The target was a bacterial ferredoxin, with this sequence: METELKAAVASLGLEQYRRHIFLCADQTEAKCCAKEAGLAAWEFLKARLKELKLVGPEPLVFRTKANCLRVCVQGPVAVVYPEGVWYHSCHPPVLERIIQEHLIGGRVVTEFAFATNPHFGPA

The starting binder was a nanobody (VHH) of 117 residues: EVQLVESGGGLVQTGGSLRLSCTASGSTISDYYMGWYRQVPGTQYELVAGIFSDGSTIYEDSVKGRFTISRDNAKNTLYLQMNSLKPEDTGMYYCAGADYKTGSASWGQGTQVTVSS

The two are predicted to dock like this:
Amino acid sequence: METELKAAVASLGLEQYRRHIFLCADQTEAKCCAKEAGLAAWEFLKARLKELKLVGPEPLVFRTKANCLRVCVQGPVAVVYPEGVWYHSCHPPVLERIIQEHLIGGRVVTEFAFATNPHFGPA
Amino acid sequence: EVQLVESGGGLVQTGGSLRLSCTASGSTISDYYMGWYRQVPGTQYELVAGIFSDGSTIYEDSVKGRFTISRDNAKNTLYLQMNSLKPEDTGMYYCAGADYKTGSASWGQGTQVTVSS
Repeated sequence: METELKAAVASLGLEQYRRHIFLCADQTEAKCCAKEAGLAAWEFLKARLKELKLVGPEPLVFRTKANCLRVCVQGPVAVVYPEGVWYHSCHPPVLERIIQEHLIGGRVVTEFAFATNPHFGPA
Repeated sequence: EVQLVESGGGLVQTGGSLRLSCTASGSTISDYYMGWYRQVPGTQYELVAGIFSDGSTIYEDSVKGRFTISRDNAKNTLYLQMNSLKPEDTGMYYCAGADYKTGSASWGQGTQVTVSS
């Protein structure tokens, strides 16, 4: 494994986090929500996960900005794995609930969940 | 922590108007993202309107042109002016806000809006 890749694995804790949130933001065309709303949600998520110390070399959570998650209504749209829960209307107040209840607490935020498809791959 | 209390809900005829208020205490909301959400019992919550710290706004398509979100920083209060109300607008309306600096977020307890046909 390349030394640069080993450094990235260590610095990001790629083998340690328990949950991964993908957030639809920064779309070339604003199909699920206004681009400004998606970017604001993304900036909140990044800042909040850092403030709560949920990311870094010993992370609980990993986060990814996606240009599109293919669900182009009622955005920003997010999905959280491994539970496979899809959330709509993910502006900052909703993201905070997802952070506290789901990413930290392991409980689905049912008020904003619109689909669930758990992925339980080989250990 | 900020506490949010909604008021101004009630019963109104189709085509009527209501103004919802959300009064904040404990912190100022001038730098918050603030939004109105609604739920019909047995359904998912949906965003109605949002206002960012820079004053820019977003609206769900079903309310554009009929609803106006605004904020009065001097009164620490968020408003939703609802015009041309339809029975489909019936629901419990919640005020919510999040502070970008601290990431703190709060939700109100809701105010009922009922639009009769």

The site brought together two parts of the target chain. One was a helical stretch bearing Ala37, Ala40, Ala41, Phe44, Ala47, Arg48 and Glu51. The other supplied helical Pro92, Pro93, Val94, Glu96 and Arg97, along with loop residues His88, Ser89, His91 and Thr110 to Ala113. Numbering is sequential along each chain and follows no antibody scheme. All structures and binding effects were computed, so experiments might tell a different story. Each variant was made from, and compared with, the best design so far, called the template.

The first mutation was threonine 28 to isoleucine, in the binder's CDR1 loop. The starting design had no reliable placement on the target, so the threonine's contacts were unknown. Predicted affinity increased, and the variant became the template. Ile28 made no lasting contact with the target, which left the gain unexplained.

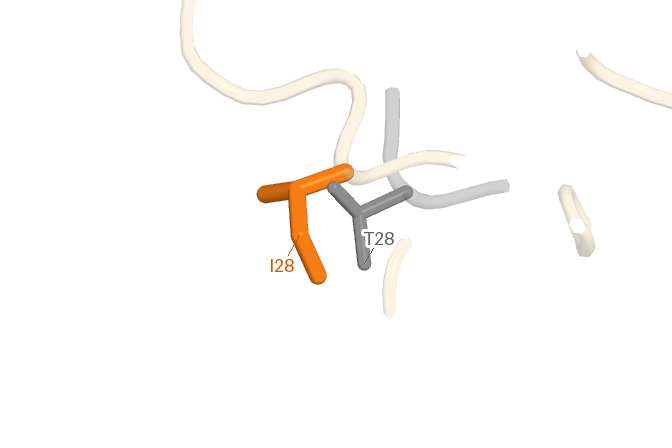
Threonine 28 to isoleucine, with the old side chain gray and the new one orange; target residues, blue in close-ups, are too distant to appear here. Dashes in these pictures mark polar contacts in a single prediction; the text goes by what most predictions agree on, which may be fewer bonds.

In CDR2, phenylalanine 52 to tryptophan enlarged a ring that lay against the target's Ala37 and Ala40. The variant underperformed in silico and was dropped. It could not be placed with confidence, and the larger ring may have been hard to accommodate in this template.

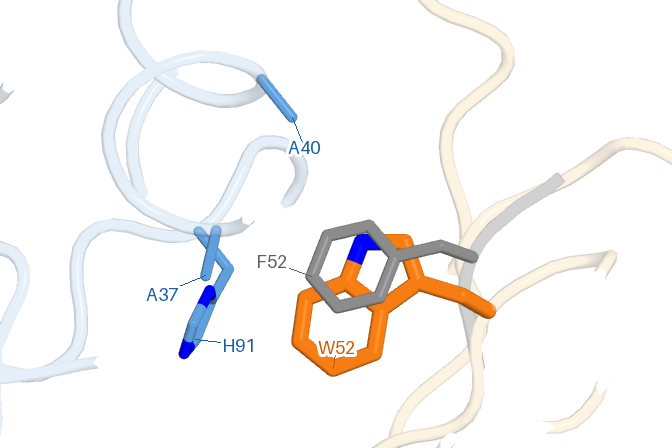
Phenylalanine 52 to tryptophan, beside target Ala37, Ala40 and His91.

Two CDR3 mutations came together, tyrosine 100 to phenylalanine and alanine 105 to tyrosine. Tyr100 had rested on target Ala40 and Phe44, and Ala105 on target Glu96. Predicted binding was greatly reduced, and neither was kept. With no dependable model of the complex, the loss of a hydroxyl at 100 and the added bulk at 105 both remained possible causes.

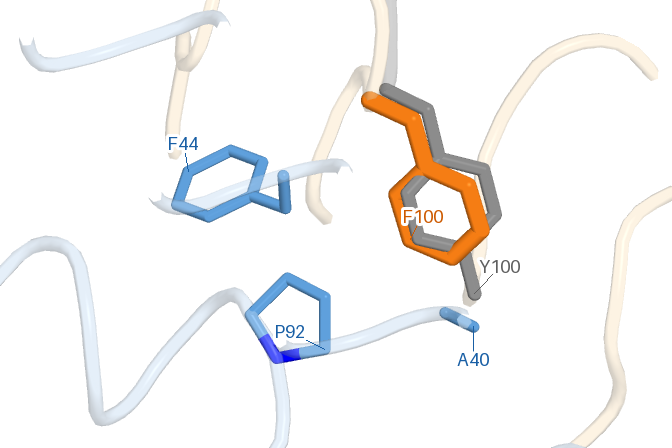
Tyrosine 100 to phenylalanine, overlaid on the template's pose near target Ala40, Phe44 and Pro92.

Threonine 102 to serine removed a methyl group from a CDR3 residue that grazed target Arg48 and Glu51. Predicted binding was essentially unchanged, and the template kept its threonine. Serine brushed the same residues, suggesting that the methyl contributed little in this setting.

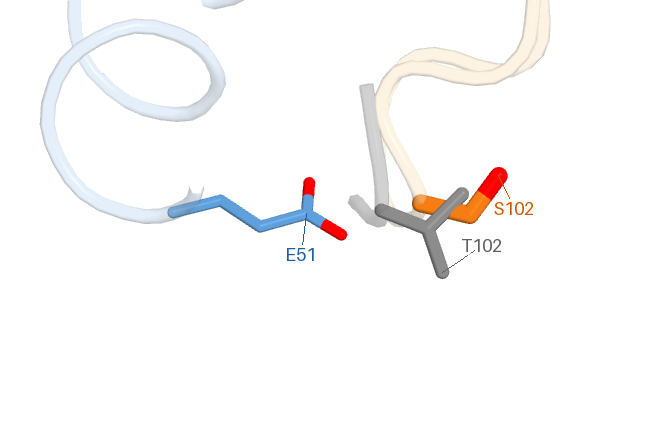
Threonine 102 to serine, next to target Glu51.

Tyrosine 33 to phenylalanine took the hydroxyl from a CDR1 ring seated against target His91, Pro92 and Pro93. This variant was predicted to bind more weakly, so Tyr33 stayed. The new complex was uncertain, but since the ring was preserved, the hydroxyl probably mattered, perhaps by suiting a partly polar environment near the histidine.

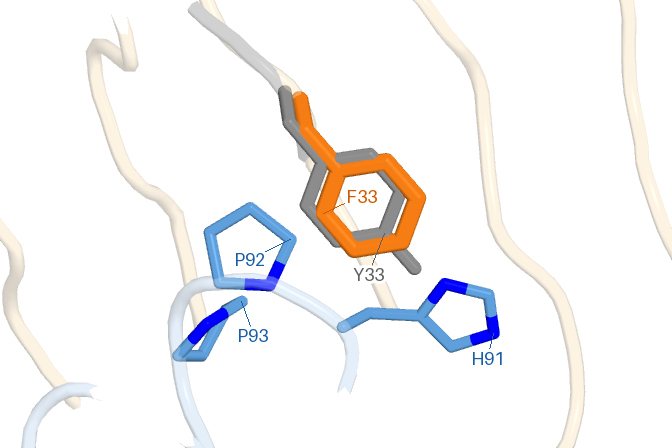
Tyrosine 33 to phenylalanine, with target His91, Pro92 and Pro93.

The next variant combined phenylalanine 52 to tryptophan with tyrosine 100 to glutamate. Both old rings touched target Ala40, with Phe52 also reaching target Ala37 and Tyr100 reaching target Phe44. The pair outperformed the template in silico, and both mutations were carried forward. Trp52 kept the two alanine contacts and added target Pro92, whereas Glu100 only skimmed Phe44. Elsewhere, binder Ala105 gained contact with target Pro93, and binder Trp107 lost its hydrogen bond to that proline's backbone.

Tryptophan alone had been unfavorable, so Glu100 made the difference in its presence. Removing the tyrosine ring may have freed room for the indole, although glutamate was never tested alone.

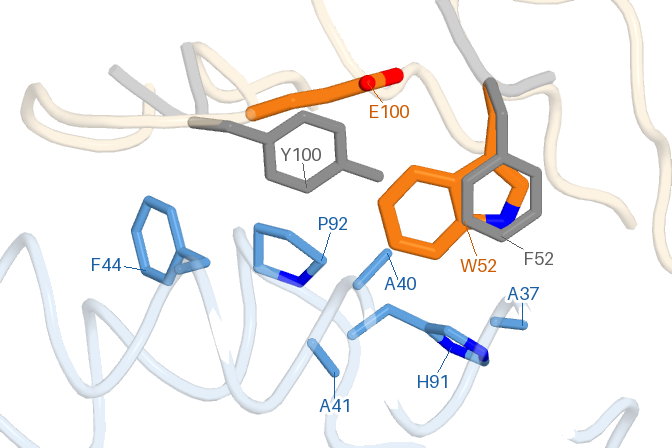
Phenylalanine 52 to tryptophan and tyrosine 100 to glutamate, among target Ala37, Ala40, Phe44 and Pro92.

Glycine 97 to leucine and glycine 103 to tyrosine added two side chains to CDR3. Gly97 had lightly touched target Pro93, while the backbone of Gly103 hydrogen-bonded to target Arg48 and Glu51. Predicted affinity decreased sharply, and the template stood. No reliable arrangement emerged. Glycines often occupy tight spaces or unusual backbone conformations, so either replacement could have been responsible.

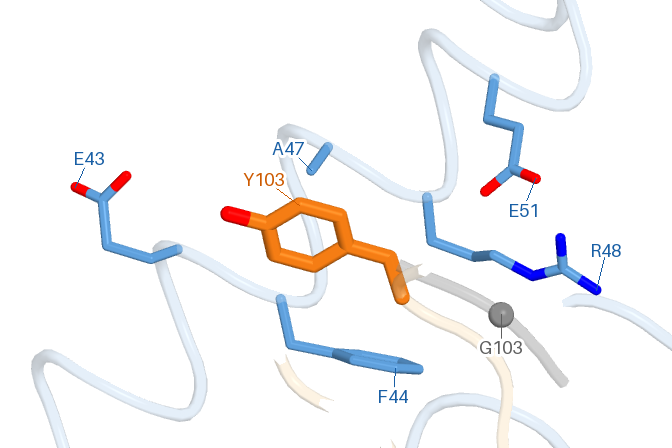
Glycine 103 to tyrosine, facing target Phe44, Ala47, Arg48 and Glu51.

Glycine 103 to phenylalanine changed only the residue whose backbone bonded to target Arg48 and Glu51. The variant was predicted to bind far more tightly and became the template. In place of those hydrogen bonds, the ring nestled against target Phe44, Ala47, Arg48 and Glu51, while binder Ala105 lost its contact with target Pro93.

Residues three or four apart share one face of a helix, and even arginine and glutamate have nonpolar stems, so the ring probably covered a continuous greasy patch. This cast suspicion on Leu97 in the previous variant, without clearing the hydroxyl of Tyr103.

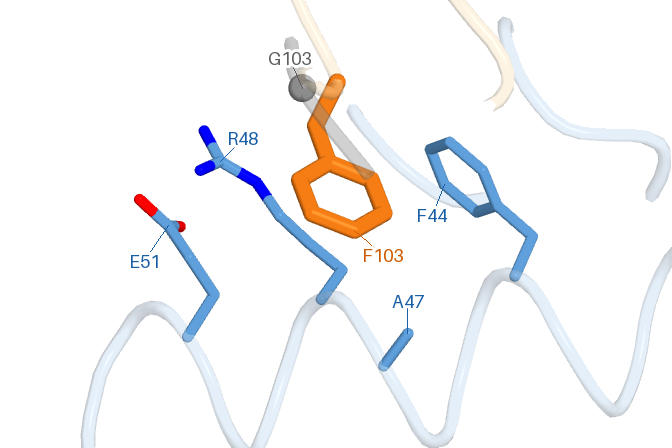
Glycine 103 to phenylalanine, facing target Phe44, Ala47, Arg48 and Glu51.

Threonine 102 to serine was tried on this template, where the threonine had no persistent target contact. Predicted binding was strongly reduced, and the mutation was discarded. Serine had no steady contact either, and binder Trp107 regained its hydrogen bond to the backbone of target Pro93, so the contacts did not explain the loss. A mutation that was neutral in one template had proved costly in another.

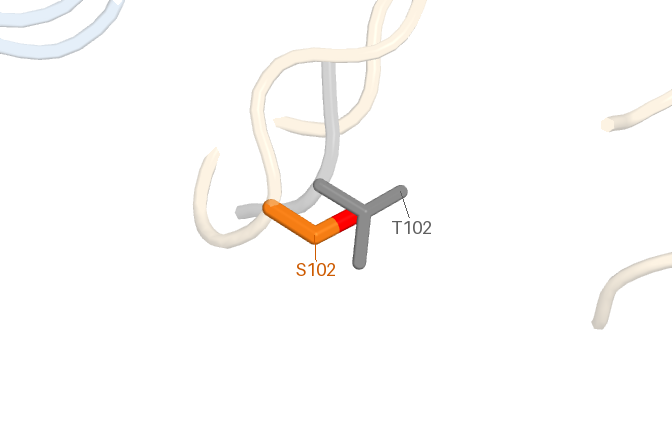
Threonine 102 to serine, with no target residue near enough to be drawn.

Alanine 98 to valine was paired with phenylalanine 103 to glutamine. Ala98 had been tucked against target Phe44, Pro92 and Pro93, and Phe103 against target Phe44, Ala47, Arg48 and Glu51. The variant underperformed badly in silico and was set aside. Its position on the target was unresolved. Valine may have crowded a snug spot, or glutamine may have been a poor substitute for the ring.

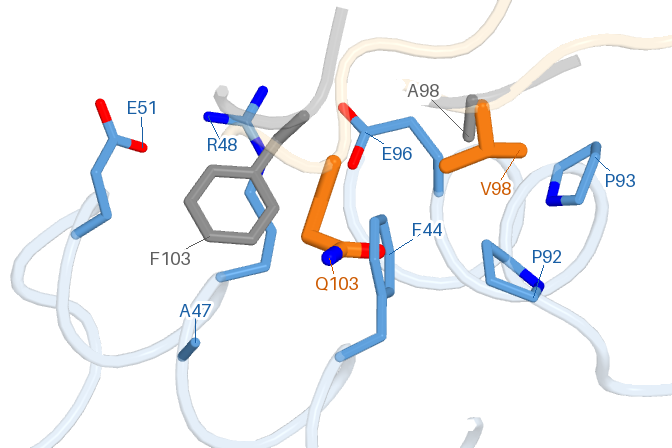
Alanine 98 to valine and phenylalanine 103 to glutamine, overlaid on the template's pose near target Phe44, Arg48, Glu51 and Pro93.

Tyrosine 33 to glutamine put a flexible amide where the ring had met target His91, Pro92 and Pro93. A large decrease in predicted affinity followed, and the tyrosine was retained. New contacts could not be assigned. Aromatic faces pair well with proline rings, and polarity alone apparently could not replace that interaction.

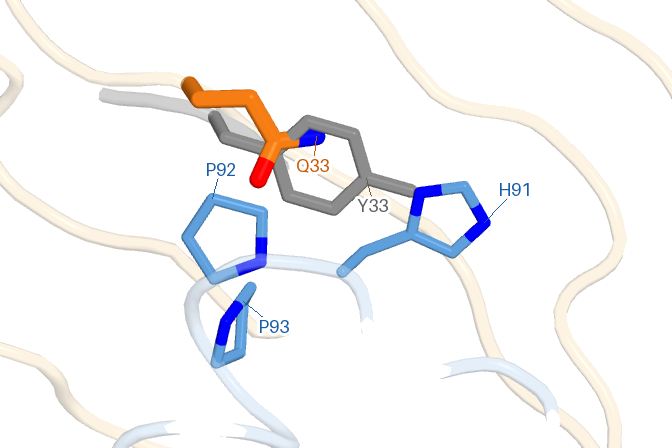
Tyrosine 33 to glutamine, beside target His91, Pro92 and Pro93.

Aspartate 99 to tyrosine came with threonine 102 to serine, both in CDR3. Asp99 had made glancing contact with target Phe44, and Thr102 had no steady partner. The variant was predicted to bind much more weakly and was not adopted. It lacked a trustworthy placement, and because Ser102 alone had already been costly here, the tyrosine's share could not be judged.

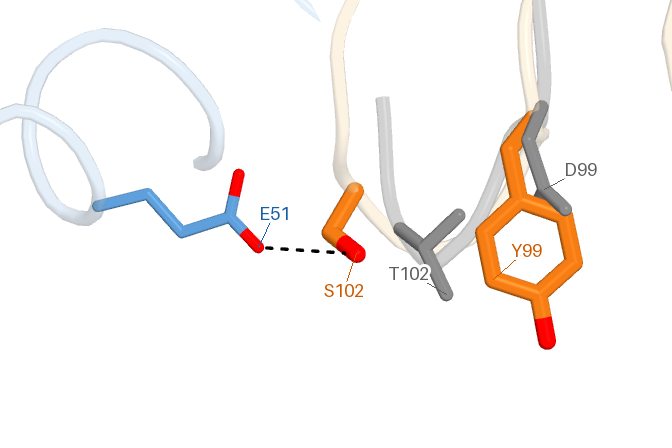
Aspartate 99 to tyrosine and threonine 102 to serine, with target Glu51.

Another variant joined isoleucine 58 to aspartate, in CDR2, with aspartate 99 to tyrosine. Ile58 had leaned on target His91, while Asp99 grazed target Phe44. Predicted affinity decreased steeply, leaving the template as it was. Asp58 formed a hydrogen bond to His91 and Tyr99 still only grazed Phe44, but binder Phe103 lost its hold on target Phe44, Ala47 and Glu51. The new bond probably could not repay that lost packing, whichever mutation caused it.

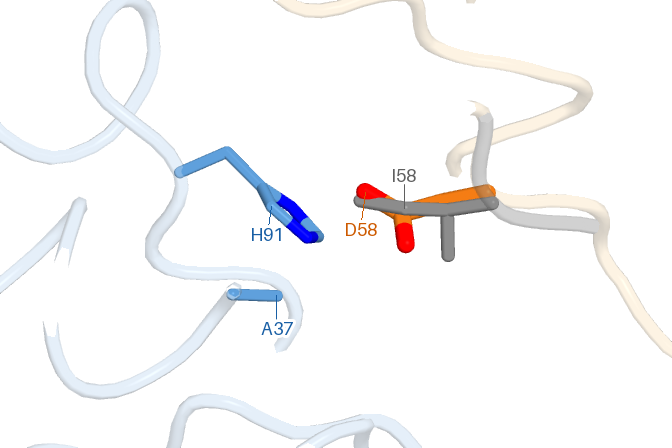
Isoleucine 58 to aspartate, near target Ala37 and His91.

Tyrosine 33 to isoleucine and glycine 97 to aspartate altered two neighbors of target Pro93. The tyrosine had also covered target His91 and Pro92, whereas the glycine only just reached Pro93. Predicted binding was much reduced, and both mutations were dropped. The complex was too uncertain to read, but losing the ring and burying a charge were both plausible costs.

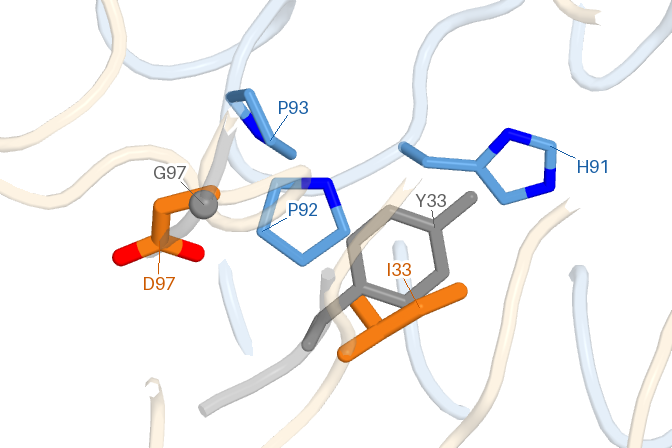
Tyrosine 33 to isoleucine and glycine 97 to aspartate, overlaid on the template's pose by target His91, Pro92 and Pro93.

Phenylalanine 103 to arginine placed a long, charged side chain where the ring had met target Phe44, Ala47, Arg48 and Glu51. It underperformed by a wide margin in silico, so Phe103 remained. Arginine lay along Phe44, Ala47 and Glu51 but no longer engaged Arg48. Binder Ala98 also lost target Phe44, although binder Trp52 gained target His91 and binder Trp107 hydrogen-bonded to the backbone of target Pro93. Arginine likely covered the patch less well and may have been repelled by the target's Arg48.

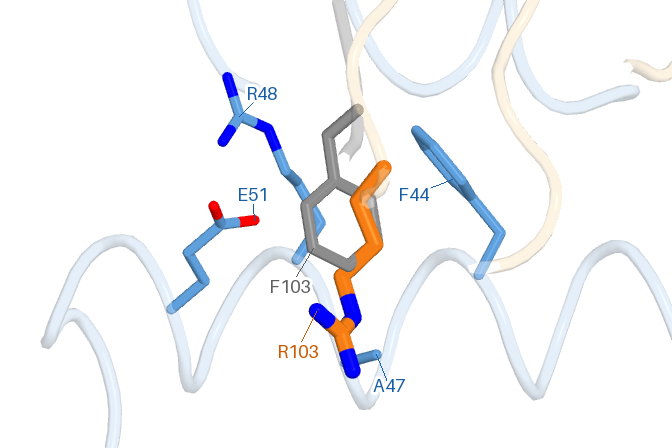
Phenylalanine 103 to arginine, with target Phe44, Ala47, Arg48 and Glu51.

Isoleucine 58 to tyrosine exchanged the branched side chain touching target His91 for an aromatic one. The variant was predicted to bind far more weakly, and Ile58 was kept. No convincing binding geometry was found. The longer, rigid tyrosine may not have fitted beside the histidine.

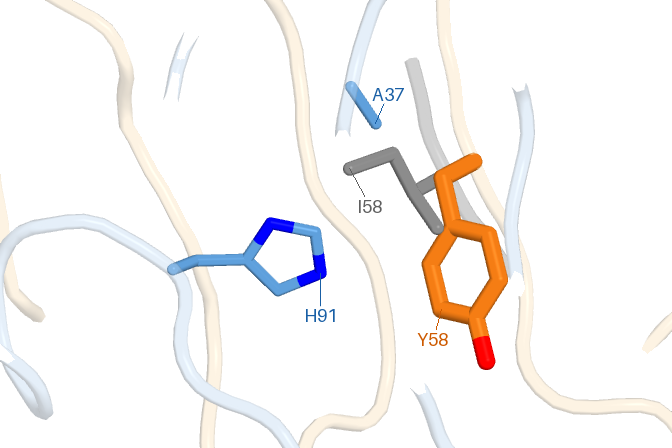
Isoleucine 58 to tyrosine, near target Ala37 and His91.

Tyrosine 33 to tryptophan widened the ring resting on target His91, Pro92 and Pro93. Predicted affinity decreased, and the template was retained. Trp33 touched the same residues, but its neighbors changed partners. Binder Trp52 traded target Ala40 and Pro92 for His91, and binder Ile58 lost that histidine. The extra bulk seemed to preserve local packing at the expense of CDR2.

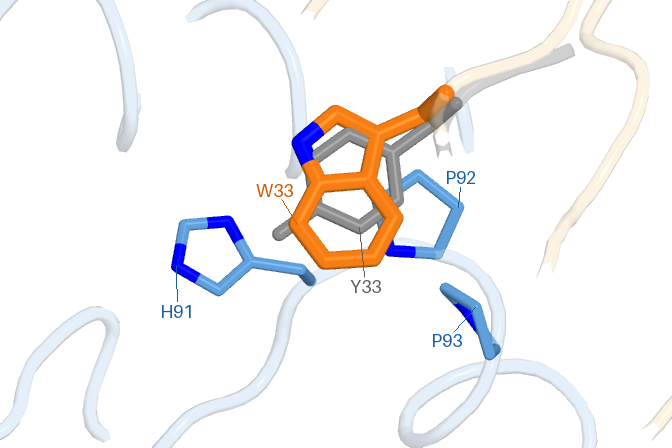
Tyrosine 33 to tryptophan, against target His91, Pro92 and Pro93.

Glycine 97 to arginine was combined with aspartate 99 to glutamate. The old residues had made only faint contact, with target Pro93 and Phe44 respectively. Predicted binding was severely reduced, and neither mutation was kept. The variant could not be positioned reliably. Every replacement of binder Gly97 had fared poorly, consistent with a lack of room there, but each had come with a second mutation.

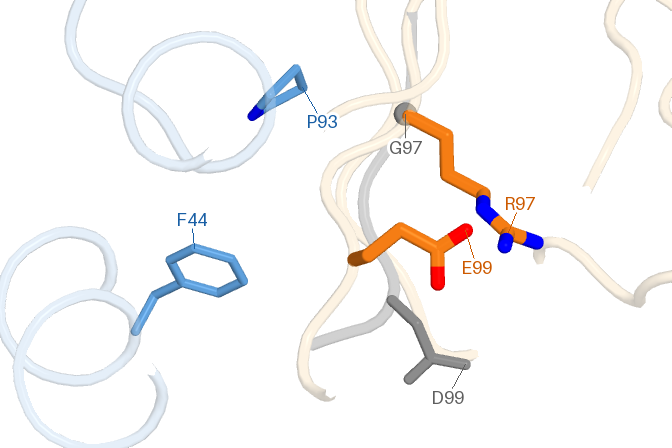
Glycine 97 to arginine and aspartate 99 to glutamate, overlaid on the template's pose near target Phe44 and Pro93.

The best design overall carried threonine 28 to isoleucine, phenylalanine 52 to tryptophan, tyrosine 100 to glutamate and glycine 103 to phenylalanine. It was predicted to bind far more tightly than the start, and its interface was modelled with confidence.

Its sequence was: EVQLVESGGGLVQTGGSLRLSCTASGSIISDYYMGWYRQVPGTQYELVAGIWSDGSTIYEDSVKGRFTISRDNAKNTLYLQMNSLKPEDTGMYYCAGADEKTFSASWGQGTQVTVSS

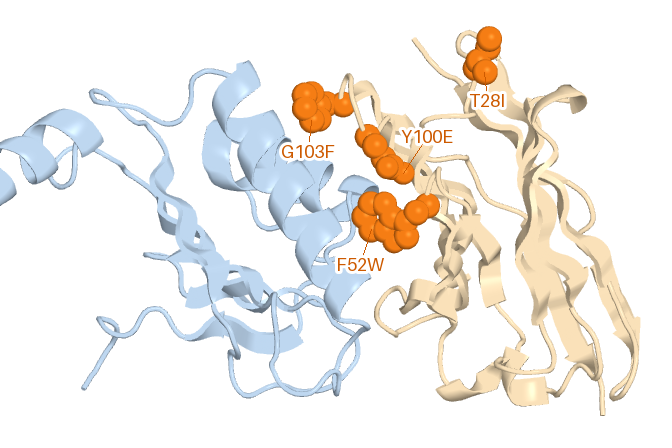
The whole final complex, with the target pale blue, the binder pale orange and the side chains that differ from the start as orange spheres.

The predictions favored a binder that laid well-sized aromatic rings over the target's helical face and prolines. The clearest case was Phe103, on target Phe44, Ala47, Arg48 and Glu51. At binder position 33, tyrosine suited target His91, Pro92 and Pro93 better than phenylalanine, tryptophan or glutamine did. Trp52 bridged target Ala37, Ala40 and Pro92 when accompanied by Glu100, and aliphatic Ile58 flanked target His91. Small binder residues filled in around them, with Ala96 and Ala98 on target Pro93 and Ala105 on target Glu96.

The binder's framework also carried part of the modelled interface, though it was never varied. Its Tyr37 and Trp107 met target Val94 and Phe112, with Trp107 extending to target Pro93 and Arg97. Its Gln44 and Tyr45 hydrogen-bonded to the backbone of the target loop from Thr110 to Ala113.

The predictions disfavored arginine at binder position 103, tyrosine at 58 and, in the final background, serine at 102. Larger residues at 97, 98, 99 and 105 also looked risky, on the weaker evidence of paired mutations. Overall, they favored keeping the aromatic packing intact over gaining an isolated hydrogen bond, with each side chain sized to leave room for its neighbors.